Shaping a nanobody against a DUF1330 domain-containing protein

The starting design is a nanobody of 121 residues that sits against a helical surface of its target, a DUF1330 domain-containing protein from Cytophagales. All structures and binding effects described here are predictions from modelled interfaces, not measurements.

Target sequence: MKLIQIFLPLYNSKGVIFKEALFEKIKAKITEDFGGLTAYQRSPAIGLWKEDDKKTVKDDIIIYEVMAEKFEKIYWKKYKTELENVFSQDVIIIRVMNIQLV

Starting nanobody sequence: QVQLVESGGGLVQAGGSLRLSCAASGFTDNPIQMAWYRQAPGKEREWVAAILYILDIPRYADSVKGRFTISRDNAKNTVYLQMNSLKPEDTAVYYCNVTRLSDDDDIYDYWGQGTQVTVSA

Backbone model:
Amino acid sequence: MKLIQIFLPLYNSKGVIFKEALFEKIKAKITEDFGGLTAYQRSPAIGLWKEDDKKTVKDDIIIYEVMAEKFEKIYWKKYKTELENVFSQDVIIIRVMNIQLV
Amino acid sequence: QVQLVESGGGLVQAGGSLRLSCAASGFTDNPIQMAWYRQAPGKEREWVAAILYILDIPRYADSVKGRFTISRDNAKNTVYLQMNSLKPEDTAVYYCNVTRLSDDDDIYDYWGQGTQVTVSA
Repeated sequence: MKLIQIFLPLYNSKGVIFKEALFEKIKAKITEDFGGLTAYQRSPAIGLWKEDDKKTVKDDIIIYEVMAEKFEKIYWKKYKTELENVFSQDVIIIRVMNIQLV
Repeated sequence: QVQLVESGGGLVQAGGSLRLSCAASGFTDNPIQMAWYRQAPGKEREWVAAILYILDIPRYADSVKGRFTISRDNAKNTVYLQMNSLKPEDTAVYYCNVTRLSDDDDIYDYWGQGTQVTVSA
């Protein structure tokens, strides 16, 4: 069983928030393909302890988690490339971990 | 062998509509993007619209937003461009484009031969 984490930016390089409709389309597609997902909004760990009132920098990523029995490397590589296109990012991080369900 | 076959071009009055189709064949794996480009006489080829294959997310050039809709039929490996409220400045040869990512991270672009769209005043 694999846990797949997809790290997405909330803001573009000019500090403009990506449209909610974009995230809804991505969530809908993941749900269709995998039967569900868990979404987290997380602050960057590096910036939190040094910023007094710059709260917006702390909430600049969202994480979608998917559990899957099979992992097809080429499919996820294409998925990663499509996300990089959509978010105009050089790199979108997709992390894969082996897990056991109890 | 990869082949892209466009159809649906023609002559139409301003304000009218056309639907372009691009049938894709010969691919051994799914592409990452299907797109439409256009080239007017004396101008550089310009991007019009694209749709991501896995995410199924459409994107549009500013000049066509709200008038053009890109879509595709997964079962037939076909991409469409619905063009509404056509203007004379939309006159161009329209090209289908498919982008493929190989296992070695090489990007390959494939192009159709184009279909003429002419919008009369």

Residues are numbered sequentially along each chain, without an antibody numbering scheme. All three binding loops touch the target. In CDR1, D29, N30 and I32 gather around the target's K78. In CDR2, L52, Y53, I54 and L55 surround the target's E82, with I54 and L55 also lying against its Y79, while I57 rests on its K25 and R59 hydrogen-bonds to its N85. In CDR3, L101, D103 and D105 meet the stretch of target from I74 to K78. Each mutant is built on the best design so far, called the working design, and compared with it.

In the calculations, the CDR3 mutation D103E appears to be neutral for binding. The aspartate packs against the target's I74, whereas the glutamate, one methylene longer and equally charged, only grazes I74 and K77. The lost packing seems to matter little, and the working design keeps D103.

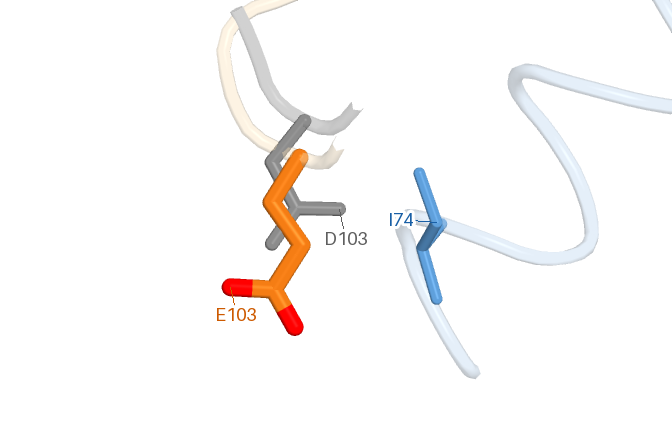
D103E near the target's I74, with the old side chain in gray, the new one in orange and the target in blue. Throughout, dashed lines are the polar contacts of just the one model drawn; the description keeps to bonds found in a majority of the models.

Think of I32P, in CDR1, as a large predicted downgrade to binding. The isoleucine lies against the target's K78, whose long hydrocarbon stem makes a good partner for a nonpolar side chain. With proline, the model finds no reliable placement for the binder. Proline shortens the side chain and constrains the backbone, and either effect could be responsible. I32 stays.

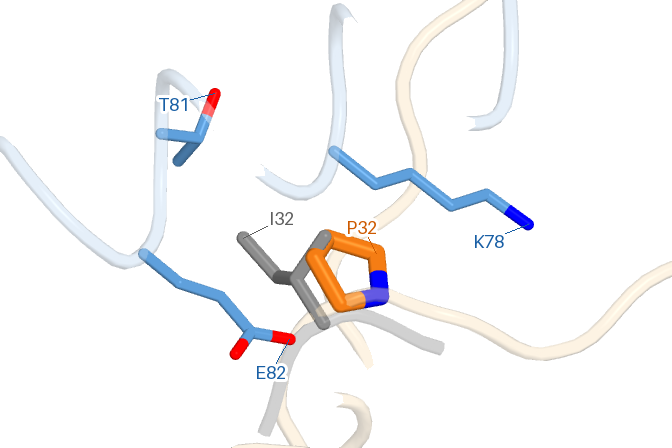
I32P with the target's K78, T81 and E82.

Y53S, in CDR2, may render the binder far less potent than the working design, according to the prediction. The tyrosine makes a backbone hydrogen bond to the target's E82, and the serine mutant has no dependable bound structure. Any backbone could in principle offer that bond, so the contact alone does not explain the loss. The ring may help hold the loop in shape, and it is retained.

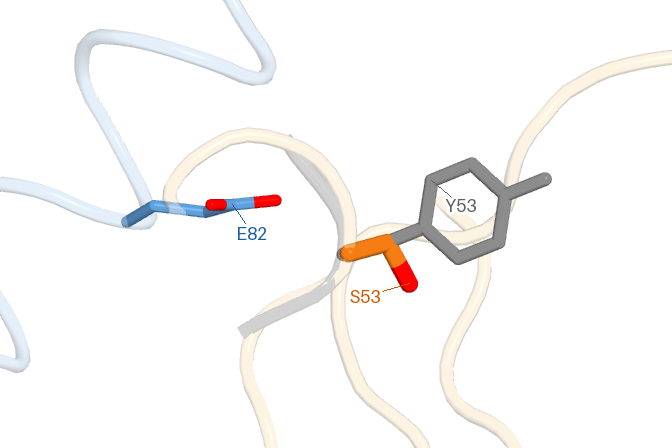
Y53S beside the target's E82.

The model's verdict on L101Y, in CDR3, is severely impaired binding. The leucine nestles against the target's K77 and K78, but the tyrosine mutant cannot be positioned with confidence. A larger, stiffer side chain may fit poorly against these lysine stems. The mutation is dropped.

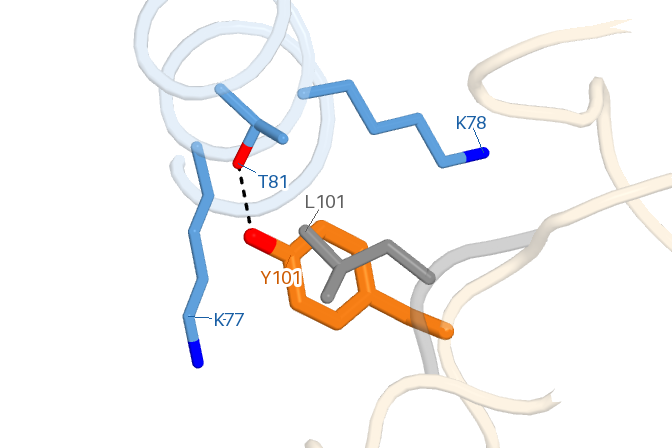
L101Y with the target's K77, K78 and T81.

Per the model, I107K, also in CDR3, probably enhances recognition of the target. The isoleucine has no consistent contact, and the lysine merely brushes the target's T81. So light a touch hardly accounts for the gain, which may instead come from placing a positive charge beside the binder's own acidic run, D103 to D106. This mutant becomes the working design.

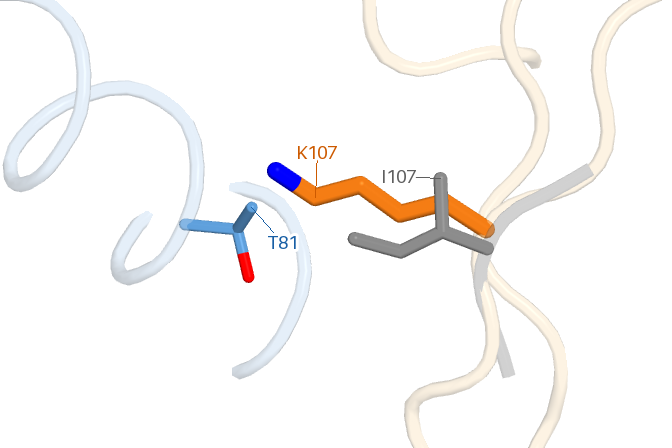
I107K near the target's T81.

When L101Y is made again, now alongside K107, predicted affinity falls steeply relative to the working design. This time the contacts can be read: the tyrosine preserves the leucine's packing on the target's K77 and K78 and adds a hydrogen bond to its T81. An extra hydrogen bond is therefore no guarantee of improvement. Both backgrounds favor leucine, perhaps for its size and shape, and L101 remains.

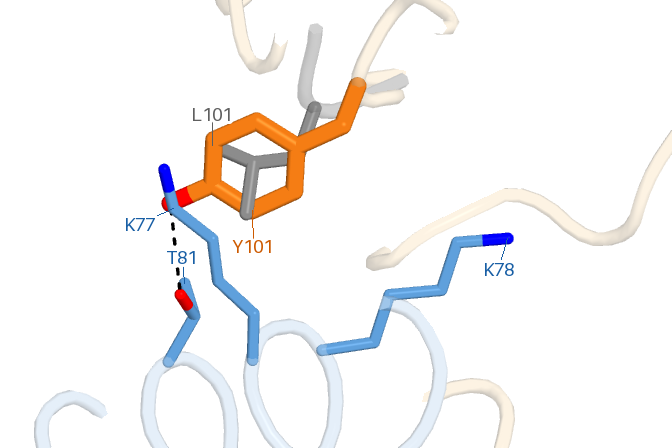
L101Y in the K107 background, with the target's K77, K78 and T81.

In the calculations, L55I in CDR2 appears to compromise binding badly. Both residues pack against the target's Y79, E82 and L83, and both make a backbone hydrogen bond to E82, so the contacts leave the result unexplained. Isoleucine branches one carbon closer to the backbone than leucine, which could strain the loop or worsen the fit. Leucine is kept.

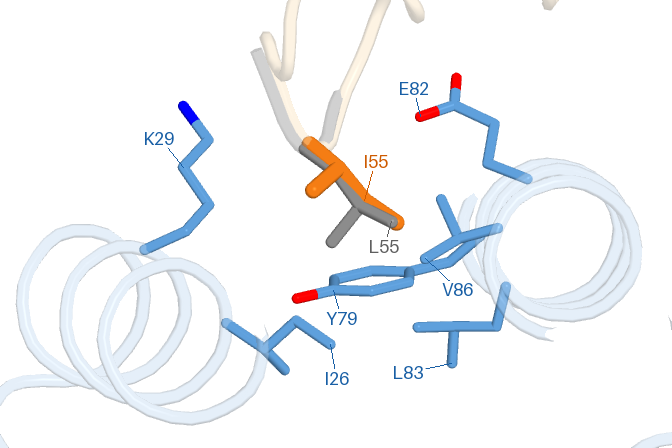
L55I among the target's I26, K29, Y79, E82, L83 and V86.

Think of K107E as a downgrade to modelled binding. Glutamate skims the target's T81 just as lysine does, but elsewhere a backbone hydrogen bond between the binder's D56 and the target's K25 disappears. Lysine thus outperforms both a neutral and an acidic residue here, consistent with an indirect benefit of positive charge in an acidic loop. K107 is carried forward.

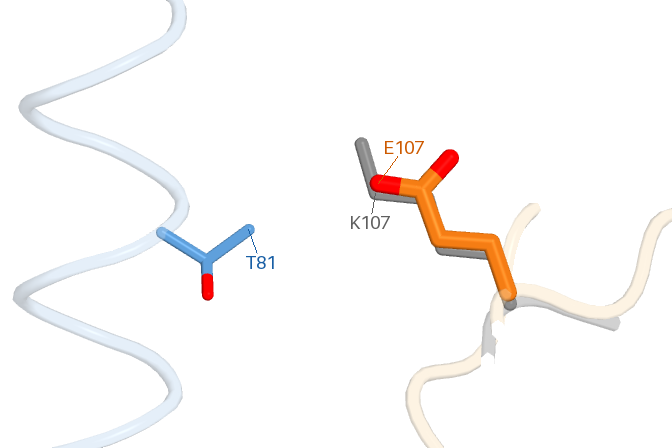
K107E near the target's T81.

L52N, in CDR2, may render the binder much less potent, by the model's estimate. The leucine packs against the target's E82 and V86, while the asparagine mutant yields no trustworthy arrangement of the two proteins. A plausible reason is that a polar amide is costly to bury where a hydrocarbon sat. The working design is unchanged.

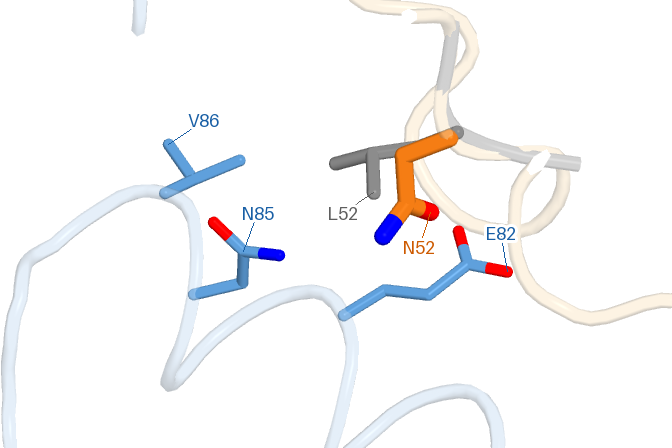
L52N laid onto the earlier design's pose, with the target's E82, N85 and V86.

For L52F, the model reports impaired binding. Phenylalanine maintains the leucine's contacts with the target's E82 and V86 and reaches N85 as well. Touching more of the target brings no benefit here, possibly because the ring crowds its neighbors. This mutation is also set aside.

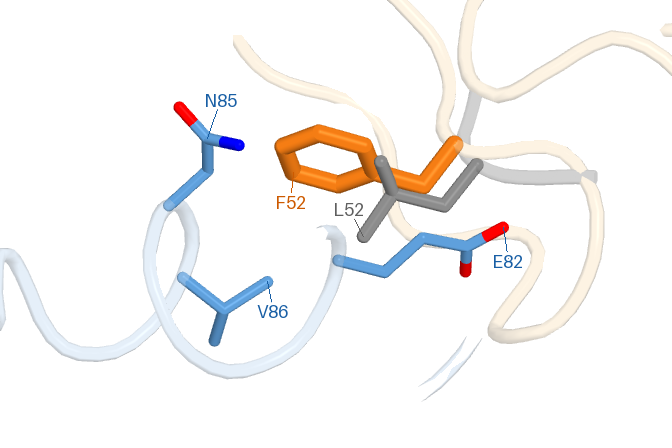
L52F with the target's E82, N85 and V86.

Per the model, Y53R probably impairs recognition of the target severely. Arginine might seem a natural partner for the target's acidic E82, but the tyrosine's bond to that residue is a backbone one, and the mutant settles into no credible complex. With both a small and a long polar replacement faring poorly, a structural role for the aromatic ring looks more likely. Y53 stays.

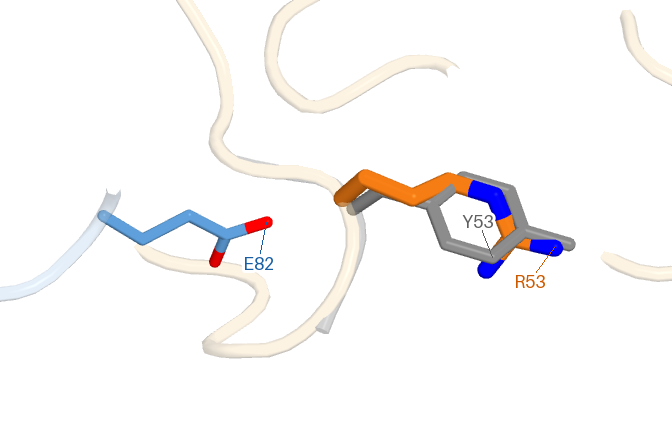
Y53R beside the target's E82.

For the I32E mutant, computed affinity drops sharply. In the working design, the isoleucine packs against the target's K78 and T81, and with glutamate the binder's position becomes uncertain. Although an acid could pair with K78, it would also sit near the target's E82 and replace a nonpolar surface. Together with the proline result, this suggests that the site needs substantial hydrophobic packing, so I32 is retained.

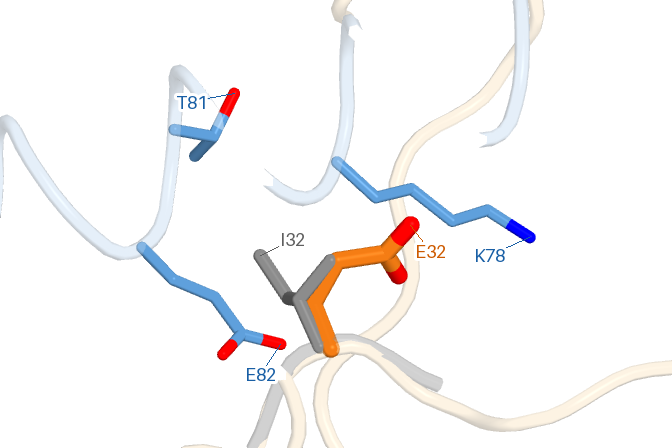
I32E laid onto the earlier design's pose, with the target's K78, T81 and E82.

In the calculations, D29N in CDR1 appears to weaken binding. The aspartate forms a salt bridge with the target's K78, whereas the asparagine scarcely reaches it. Because the two side chains are nearly the same shape, the comparison points to the negative charge as the useful feature. D29 is kept.

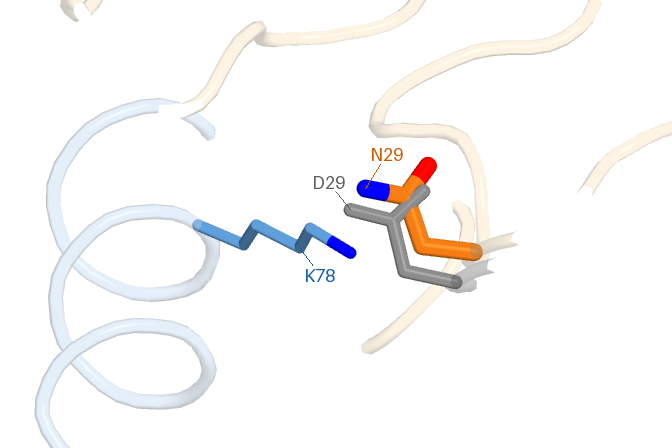
D29N beside the target's K78.

Think of N30G, the next position along, as neutral for predicted binding. Asparagine and glycine make the same backbone hydrogen bond to the target's K78, so the side chain appears dispensable. With nothing gained, the working design keeps N30.

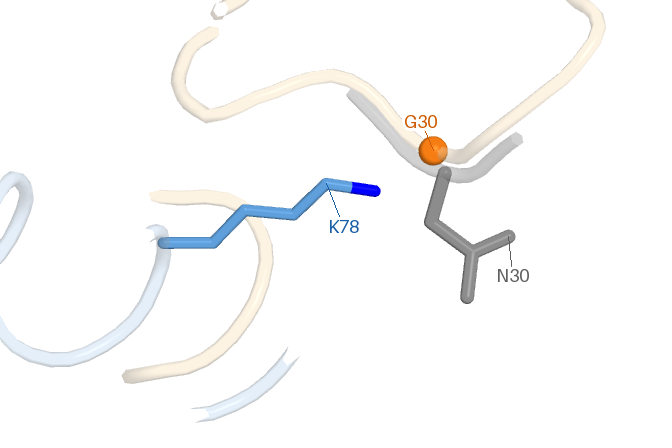
N30G beside the target's K78.

L55V may render the binder far less potent than the working design, the modelling suggests. The leucine lies against the target's Y79, E82 and L83 and bonds to E82 through the backbone, but no convincing bound structure emerges with valine. Valine is shorter and shares isoleucine's early branch, so both results fit a need for leucine's particular shape. L55 remains.

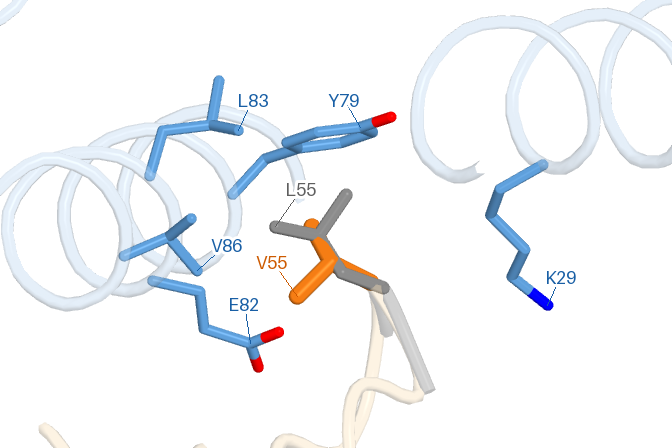
L55V among the target's K29, Y79, E82, L83 and V86.

The model's verdict on L52A is improved binding. Alanine still packs against the target's E82 but gives up the leucine's contact with V86. Meanwhile, the binder's I32 gains packing on E82, and its R59 on the target's N85. Removing bulk may let these neighbors settle closer, which would also fit the loss with phenylalanine, while alanine avoids the polarity of asparagine. The mutation is adopted.

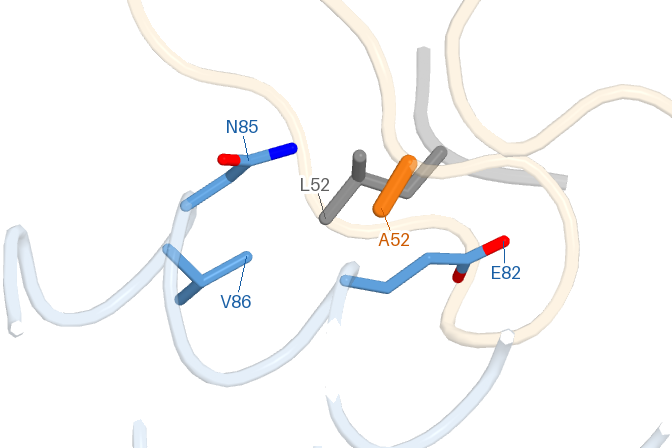
L52A with the target's E82, N85 and V86.

The best design overall is therefore L52A/I107K. It is predicted to bind far better than the starting design, though its modelled interface is only moderately certain.

Final nanobody sequence: QVQLVESGGGLVQAGGSLRLSCAASGFTDNPIQMAWYRQAPGKEREWVAAIAYILDIPRYADSVKGRFTISRDNAKNTVYLQMNSLKPEDTAVYYCNVTRLSDDDDKYDYWGQGTQVTVSA

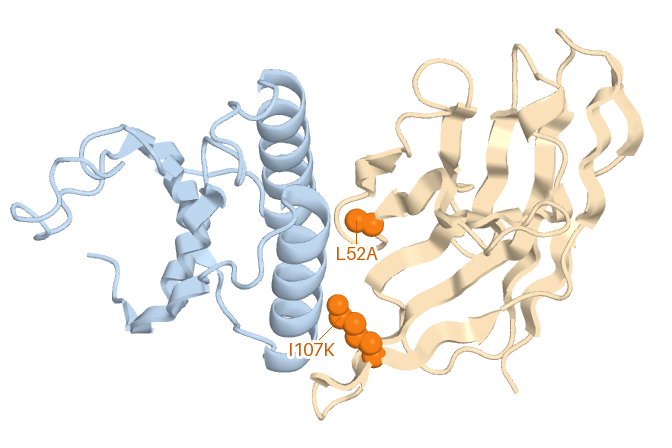
The final complex, with the target in pale blue, the binder in pale orange and the side chains changed from the start, A52 and K107, as orange spheres.

The predictions favor a binder that grips the target around K78 and E82. At the target's K78, they call for an acid at binder position 29 to meet the charge, with I32 and L101 covering the stem. At its E82, they favor backbone hydrogen bonds from CDR2, with tyrosine at 53, leucine at 55 against the target's Y79 and L83, and a small nonpolar residue at 52. The binder's I54, I57, R59 and D105 add contacts but were never varied, nor was its framework K76, which lies close to the like-charged K29 of the target.

Lysine is preferred at binder position 107 despite minimal contact, and positions 30 and 103 tolerate the changes tried. The changes to avoid, by these predictions, are extra bulk or an amide at 52, tyrosine at 101, early branching at 55, proline or an acid at 32, an acid at 107, and loss of the ring at 53 or the charge at 29. On this surface, a close fit appears to count for more than additional contacts.